Biochemist: The target is a harmonin-like protein from Schistocerca; the sequence may be one domain of it. Target sequence: MRCVVQVDVVLLMDAADRRFGFSVAGGQDDGASARVDHVQPGSPADKADLEVGDEILEVNGRSLEDASHTEVISHIHQCIRSRTICLRVKRRSGNRLGE
The binder is a nanobody, numbered sequentially along the chain shown. Starting binder sequence: DVQLQASGGGSVQAGGSLRLSCVASQNILRFAALGWYRQVPGSQRERVALILKEMLMYAGSVEGRFTISRDNAKNSIYLQMNNLKPEDSAVYYCRAIGRGDYWGQGTQVTVSS

Backbone model:
Amino acid sequence: MRCVVQVDVVLLMDAADRRFGFSVAGGQDDGASARVDHVQPGSPADKADLEVGDEILEVNGRSLEDASHTEVISHIHQCIRSRTICLRVKRRSGNRLGE
Amino acid sequence: DVQLQASGGGSVQAGGSLRLSCVASQNILRFAALGWYRQVPGSQRERVALILKEMLMYAGSVEGRFTISRDNAKNSIYLQMNNLKPEDSAVYYCRAIGRGDYWGQGTQVTVSS
């Protein structure tokens, strides 16, 4: 049995960063939830321990429930101005509890 | 909805100190991040200091001079600004993120040389 949790992951871009350093697959127009597809090593996403496979539920408090893939990307890109993004994610624990 | 009320700005000579306060209309423990940003006209807002659960993060330009803190009982966050420099002059905004994204109205800080 796997443990599924909701957590807030906050990514911080410093002056040298041009992006948060993750990519997203899916959206409502694909019939699949938005999920983290890739995390660039050494990036803000990596430093914040964002994980591949995390389902993204919200971007800075904005629900992605009805968002197309393009809308998801747009919401994420809008956060670059403040160099801060808070992702509420649904995550499976690394290993199953009790294994 | 959540309202954030920023206060404590003013005019001070270089080397002086100011303490900013931000009071939230709801329990600040609900938020993933609480912090202060500043903006000079014609520029984007710059992150100054953040509380991430138990971690404190500062912009390099203010590290050692500014201290962010919170008082959970008063639903407030603070920014103690010491050894102020003219380049610290800006409108300072508090922000709360997580289950929403909320900004205070801003408070002007003016540091004269």
Structural biologist: Every structure here is computed, and each effect is called from a structure prediction model's own confidence in the interface, with nothing measured in the lab.

Biochemist: Take Ile97 in CDR3 of the nanobody, which lies against the target's Asn60 and Cys86. Does Ile97Val compromise recognition of the target?
Structural biologist: Yes, recognition is predicted to be compromised, so the starting design stays the reference. Val97 still reaches Asn60 and Cys86, but the binder's Gln44 loses its contact with the target's Arg81. Valine is one carbon smaller, so it may simply fill the site less well.

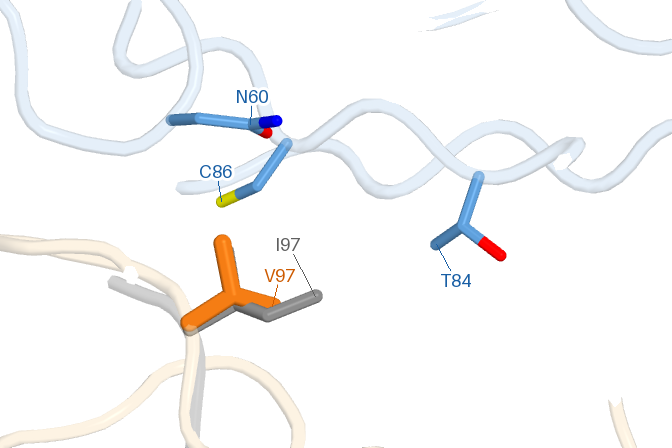
Close-up of Ile97Val, with the old side chain in gray, the new one in orange and target residues Asn60, Thr84 and Cys86 in blue. Throughout, dashed lines are the polar contacts of just the one model drawn; the text goes by what most predictions agree on, which may be fewer bonds.

Biochemist: Arg95, also in CDR3, hydrogen-bonds to the target's Ser82. Would you expect Arg95Leu to help this binder engage the target?
Structural biologist: No, it is expected to hinder engagement. Leu95 only grazes Ser82, and the whole binder shifts. Ala32 moves from the target's Asp8 to Cys86, Tyr37 gains a hydrogen bond to the backbone of Ser82, and Lys53 settles against Asp8, while Gln44 lets go of Arg81. The likely reason is that leucine's side chain is nonpolar and cannot replace arginine's hydrogen bond. The reference is unchanged.

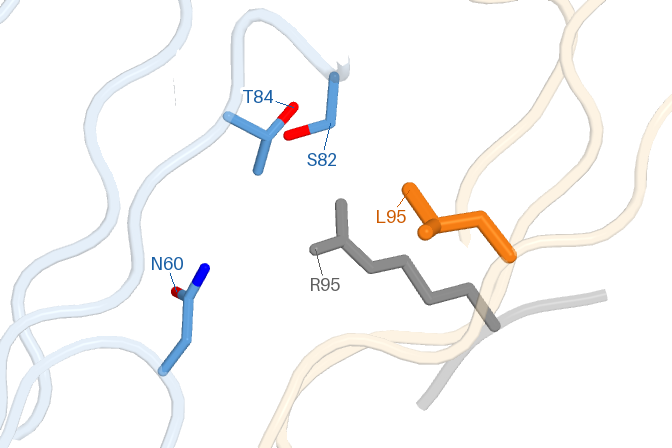
Close-up of Arg95Leu beside target residues Asn60, Ser82 and Thr84.

Biochemist: Lys53 in CDR2 sits at the edge of the interface, just brushing the target's Asp8. Suppose Lys53Tyr were introduced into the binder. What would happen to its binding?
Structural biologist: It would probably weaken, according to the model, and the reference stands. Tyr53 makes more contact than the lysine did, lying against the target's Arg83 and Thr84, but the binder is now docked differently. Perhaps the large aromatic ring finds its own surface at the expense of the original arrangement.

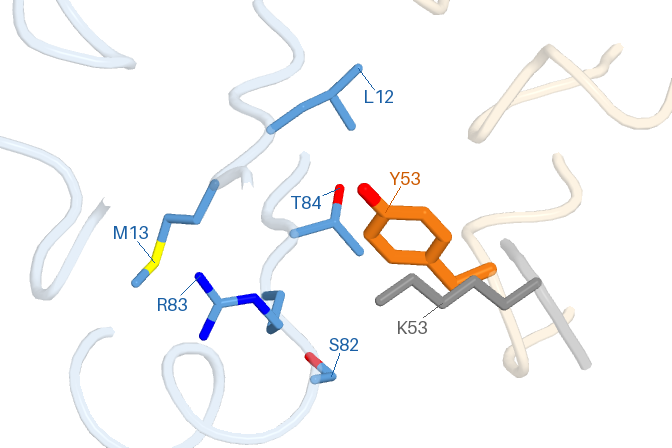
Close-up of Lys53Tyr, the old binder laid onto the new pose, with target residues Leu12, Met13, Ser82, Arg83 and Thr84.

Biochemist: Back to Arg95 and its hydrogen bond to the target's Ser82. I'm planning to introduce Arg95Thr, which is shorter but still polar. What happens to binding?
Structural biologist: Predicted binding decreases, and by a large margin. The model no longer places the binder with confidence, so there are no new contacts to read. Threonine can hydrogen-bond, but it is much shorter than arginine and uncharged, so polarity alone may not be enough. The reference stays put.

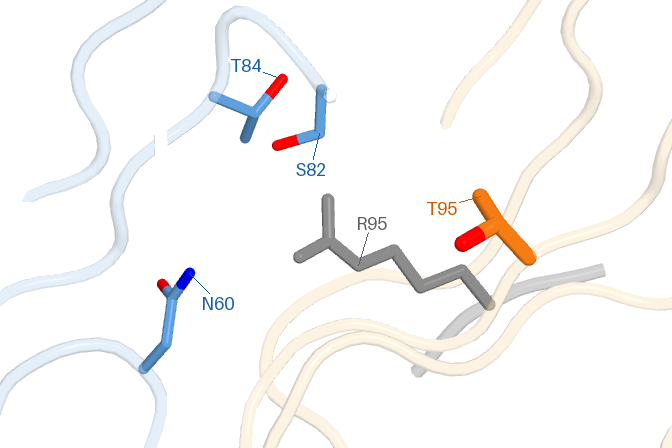
Close-up of Arg95Thr beside target residues Asn60, Ser82 and Thr84.

Biochemist: Leu50 in CDR2 lightly touches the target's Leu12 and Thr84. Would Leu50Lys leave the binder binding the target any differently from the reference?
Structural biologist: Yes, much more weakly, by prediction. No dependable placement comes out for this mutant, so its contacts can't be described. A likely cause is the positive charge, which is poorly suited to a spot beside the nonpolar Leu12. The reference is kept.

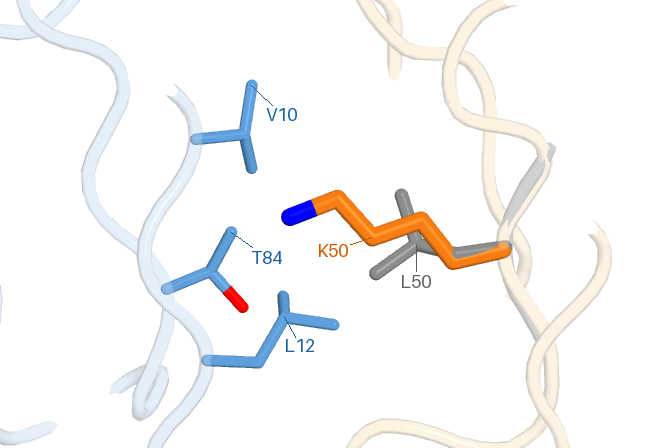
Close-up of Leu50Lys, the mutant laid onto the earlier design's pose, with target residues Val10, Leu12 and Thr84.

Biochemist: At Arg95, the partner of the target's Ser82, there is also a branched nonpolar option. Should Arg95Ile be considered a gain-of-binding variant?
Structural biologist: No, it is predicted to lose binding, and the reference doesn't change. The model can't settle on a position for the binder. As with leucine, the inference is that a nonpolar side chain gives Ser82 no hydrogen-bonding partner.

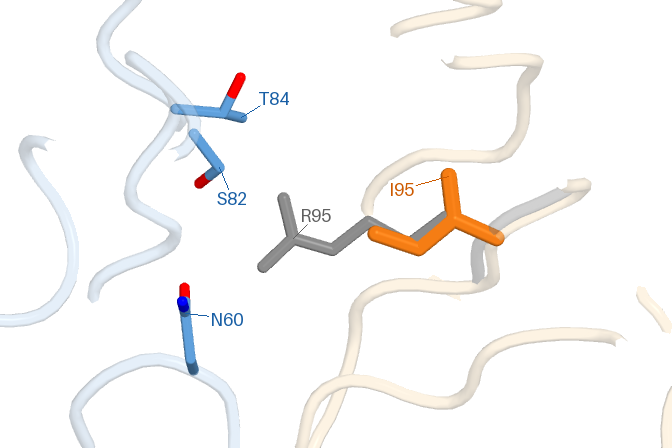
Close-up of Arg95Ile, the mutant laid onto the earlier design's pose, with target residues Asn60, Ser82 and Thr84.

Biochemist: Arg99 in CDR3 sits close to the target's Arg88, positive against positive. Does Arg99Ser compromise recognition of the target?
Structural biologist: No, recognition is predicted to improve. Ser99 hydrogen-bonds to Arg88. The swap removes a likely repulsion between like charges and leaves a small polar group in its place, which probably accounts for the gain. Arg99Ser is carried forward, and the new reference is the starting design plus this swap.

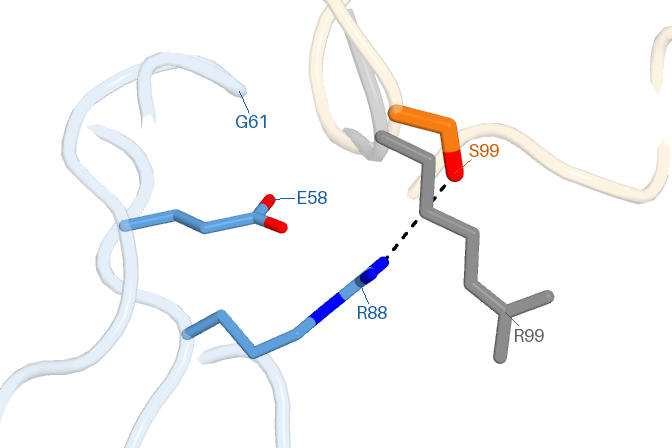
Close-up of Arg99Ser beside target residues Glu58, Gly61 and Arg88.

Biochemist: In this new reference, Lys53 has no steady contact with the target. Would you expect Lys53Gly to help this binder engage the target?
Structural biologist: No, it is expected to hinder engagement. Gly53 touches nothing steadily either, yet the binder docks in a different way. The contacts don't explain the loss; glycine's extra backbone flexibility in CDR2 is one possibility. The reference remains the Arg99Ser design.

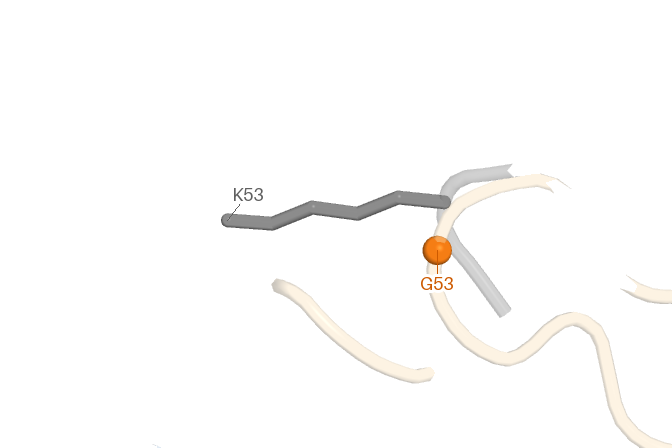
Close-up of Lys53Gly, the old binder laid onto the new pose, with no target residue close enough to be drawn.

Biochemist: Ala32 in CDR1 rests against the target's Asp8. Suppose Ala32Val were introduced into the binder. What would happen to its binding?
Structural biologist: It would probably weaken a great deal, the model suggests. Val32 ends up against the target's Leu12 and Thr84 instead of Asp8, in a changed docking arrangement. Valine is bulkier and may not fit where alanine did. The reference holds.

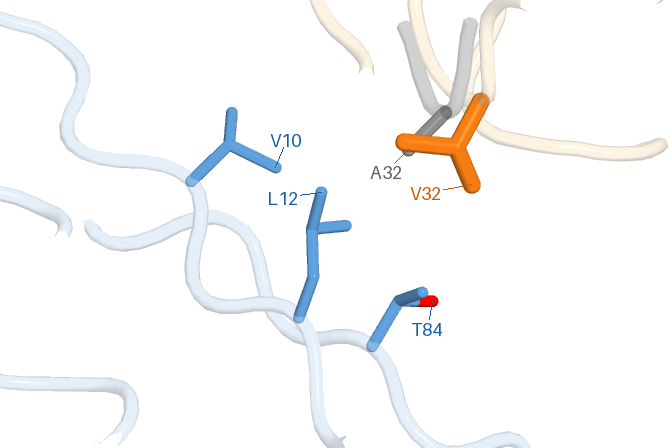
Close-up of Ala32Val, the old binder laid onto the new pose, with target residues Val10, Leu12 and Thr84.

Biochemist: Ile97 now touches the target's Asn60, but its contact with Cys86 is no longer listed. I'm planning to introduce Ile97Leu. What happens to binding?
Structural biologist: Predicted binding increases. Leu97 lies against both Asn60 and Cys86. Leucine is as large and as nonpolar as isoleucine but branches differently, and that shape may suit the site better. The swap is kept, so the reference now carries Arg99Ser and Ile97Leu.

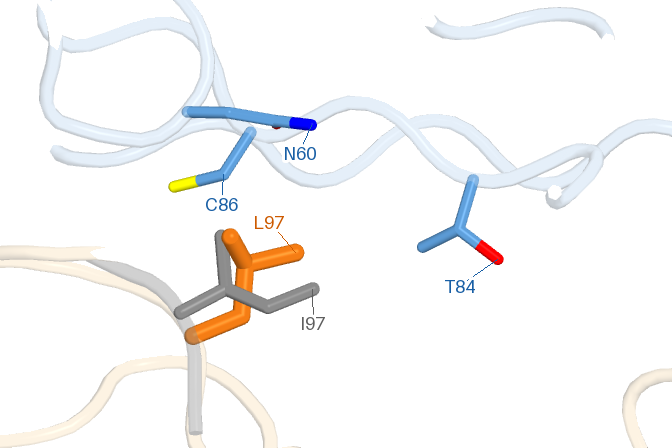
Close-up of Ile97Leu beside target residues Asn60, Thr84 and Cys86.

Biochemist: Asp101, near the end of CDR3, packs against the target's Asn60. Would Asp101Asn leave the binder binding the target any differently from the reference?
Structural biologist: Yes, far more weakly, as modelled. Asn101 has no steady contact with the target, and the binder adopts another pose. Asparagine is nearly the same size as aspartate but lacks its negative charge, so the charge probably matters here, though the contacts don't show how. The reference is unchanged.

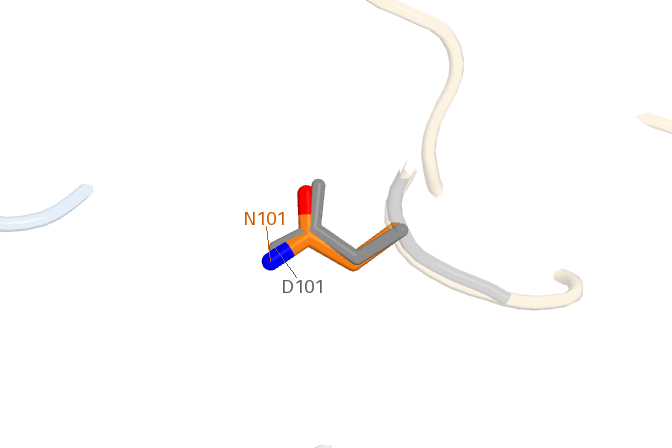
Close-up of Asp101Asn, the old binder laid onto the new pose, with no target residue close enough to be drawn.

Biochemist: Then keep the charge and lengthen the side chain at that same contact with the target's Asn60. Should Asp101Glu be considered a gain-of-binding variant?
Structural biologist: No, it is predicted to lose binding, again by a wide margin. Glu101 makes only slight contact with Asn60. Since the charge is retained, the extra length is the likely problem. Asp101 stays in the reference.

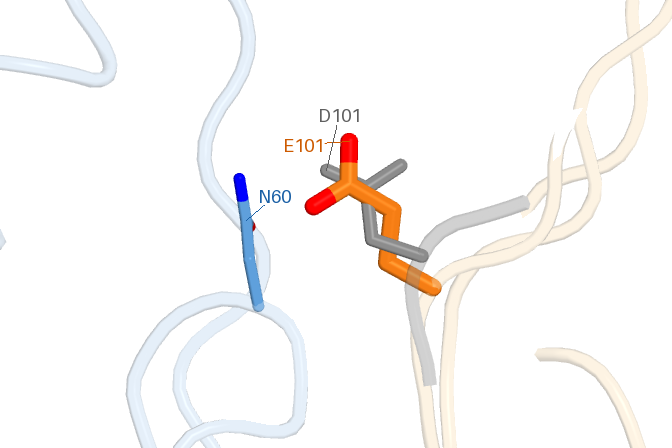
Close-up of Asp101Glu beside target residue Asn60.

Biochemist: Leu50 still skims the target's Leu12 and Thr84. Does Leu50Arg compromise recognition of the target?
Structural biologist: Yes, recognition is predicted to be badly compromised. The model has no trustworthy position for this binder. That matches the lysine result, and the same inference fits: a long, positively charged side chain is a poor match beside Leu12. The reference stands.

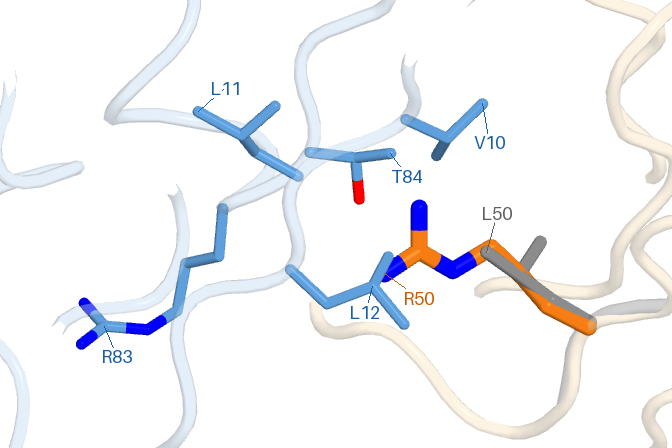
Close-up of Leu50Arg, the mutant laid onto the earlier design's pose, with target residues Val10, Leu11, Leu12, Arg83 and Thr84.

Biochemist: Gly100 in CDR3 comes just within reach of the target's Asn60 and Gly61. Would you expect Gly100Asn to help this binder engage the target?
Structural biologist: No, it is expected to hinder engagement severely. Asn100 makes the same light contacts with Asn60 and Gly61, so they don't explain the drop. One guess is that this stretch of CDR3 has little tolerance for any side chain. Gly100 is retained.

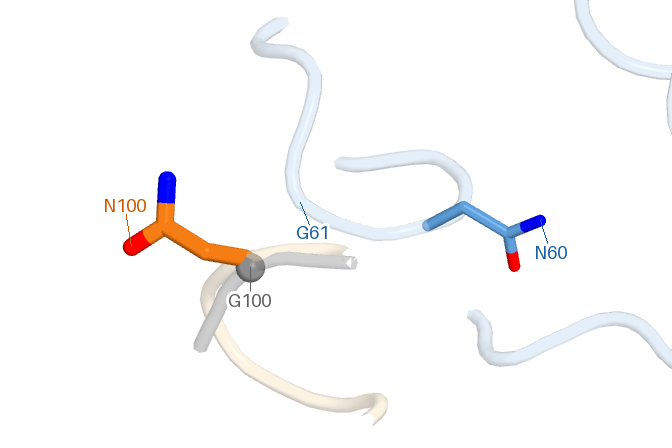
Close-up of Gly100Asn beside target residues Asn60 and Gly61.

Biochemist: Threonine would be a different test of Gly100, at the same spot near the target's Asn60 and Gly61. Suppose Gly100Thr were introduced into the binder. What would happen to its binding?
Structural biologist: It would probably weaken sharply, by the model's reckoning. This time the binder can't be placed reliably at all. The result is consistent with added bulk being unwelcome at this glycine. No change to the reference.

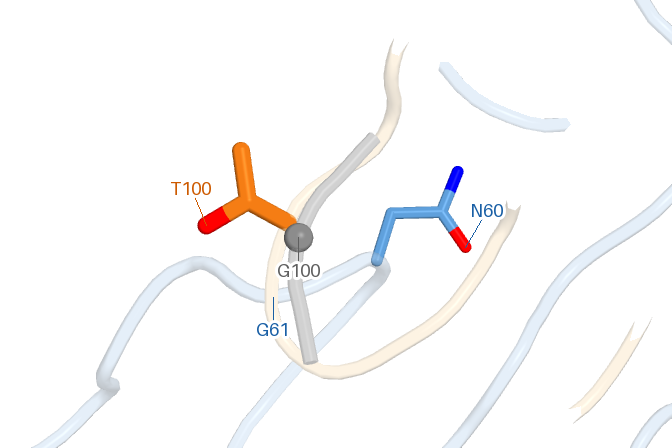
Close-up of Gly100Thr, the mutant laid onto the earlier design's pose, with target residues Asn60 and Gly61.

Biochemist: Arg95 keeps its hydrogen bond to the target's Ser82 in the current reference. I'm planning to introduce Arg95Asn. What happens to binding?
Structural biologist: Predicted binding decreases, by a large amount. Asn95 makes no steady contact with the target, although the binder's Leu50 now packs against Leu12. Asparagine is polar but shorter than arginine and uncharged, which probably leaves it unable to take over the role. Arg95 stays.

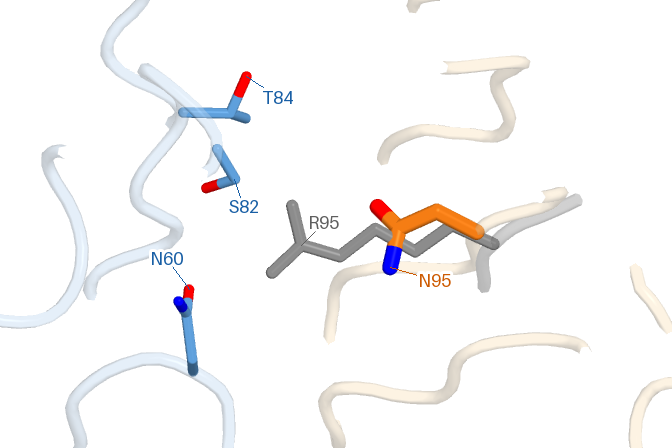
Close-up of Arg95Asn beside target residues Asn60, Ser82 and Thr84.

Biochemist: Gly98 in CDR3 lightly touches the target's Glu58, Gly61 and Cys86. Would Gly98Ser leave the binder binding the target any differently from the reference?
Structural biologist: Yes, far more weakly, the prediction says. Oddly, residue 98 now shares a backbone-to-backbone hydrogen bond with the target's Gly61, so the listed contacts don't account for the loss. Even serine's small side chain may be too much here. The reference keeps Gly98.

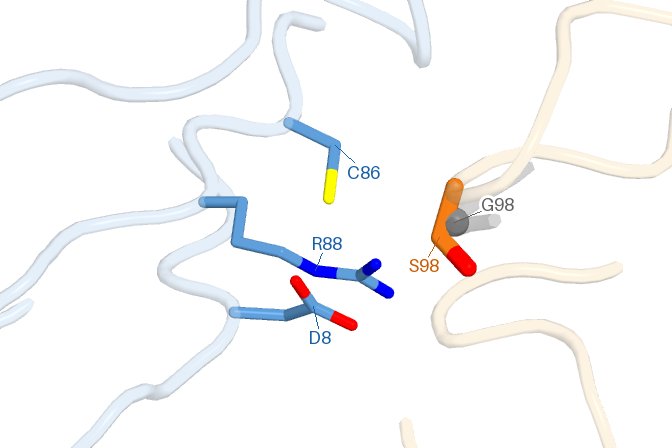
Close-up of Gly98Ser beside target residues Asp8, Cys86 and Arg88.

Biochemist: What about removing the side chain that reaches the target's Ser82 altogether? Should Arg95Gly be considered a gain-of-binding variant?
Structural biologist: No, it is predicted to lose binding heavily, and no reliable docking position emerges. Glycine has no side chain with which to replace arginine's hydrogen bond, which is the likely reason. The reference is unchanged.

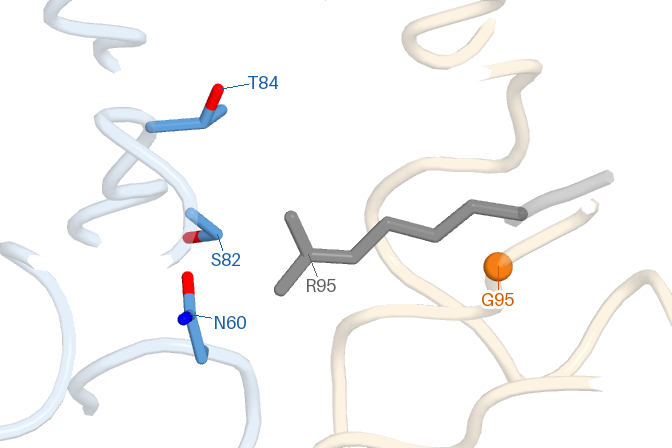
Close-up of Arg95Gly beside target residues Asn60, Ser82 and Thr84.

Biochemist: So which design ends up best overall?
Structural biologist: The one carrying Arg99Ser and Ile97Leu, predicted to be far better than the start. Final binder sequence: DVQLQASGGGSVQAGGSLRLSCVASQNILRFAALGWYRQVPGSQRERVALILKEMLMYAGSVEGRFTISRDNAKNSIYLQMNNLKPEDSAVYYCRALGSGDYWGQGTQVTVSS

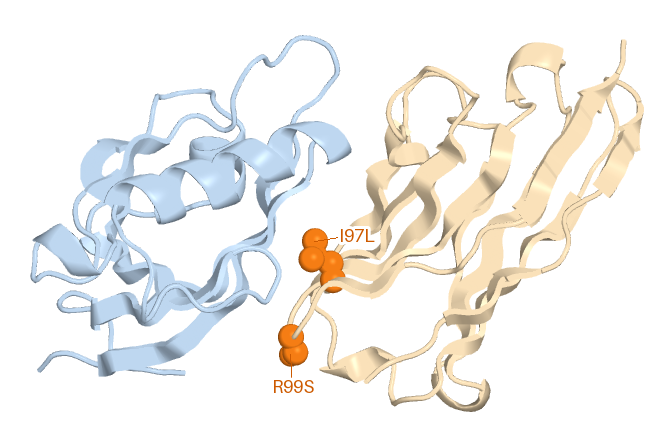
The whole final complex, with the target in pale blue, the binder in pale orange, and the side chains that differ from the start shown as orange spheres.

Biochemist: What does this target want from a binder?
Structural biologist: Above all, the predictions favor keeping arginine at 95, facing the target's Ser82. Leucine, isoleucine, threonine, asparagine and glycine all fall short there, so neither greasiness nor a short polar group is a substitute. At 97 they favor a large nonpolar side chain against Asn60 and Cys86, with leucine ahead of isoleucine; valine lost to isoleucine in the original background. At 101 they favor aspartate, since both asparagine and glutamate cost a lot.

Biochemist: And what should a designer avoid?
Structural biologist: Avoid positive charge at 99, near the target's Arg88; serine does better there. Avoid it at 50 too, beside Leu12, where lysine and arginine both fail. Leave glycine at 98 and 100, and the small alanine at 32 beside Asp8, where valine fares badly. Keep Lys53 as well: tyrosine and glycine both do worse, though its contacts don't say why.

Biochemist: That leaves the residues nobody swapped.
Structural biologist: Those lessons are only provisional. In the final model, Leu52 and Met57 cover the target's nonpolar Val10 and Leu12. Tyr37 packs on Ser82 and hydrogen-bonds to Thr84, while Arg47 hydrogen-bonds to Thr84 and to the backbone of Met13 and Arg83. They look worth preserving, but no variant tests them.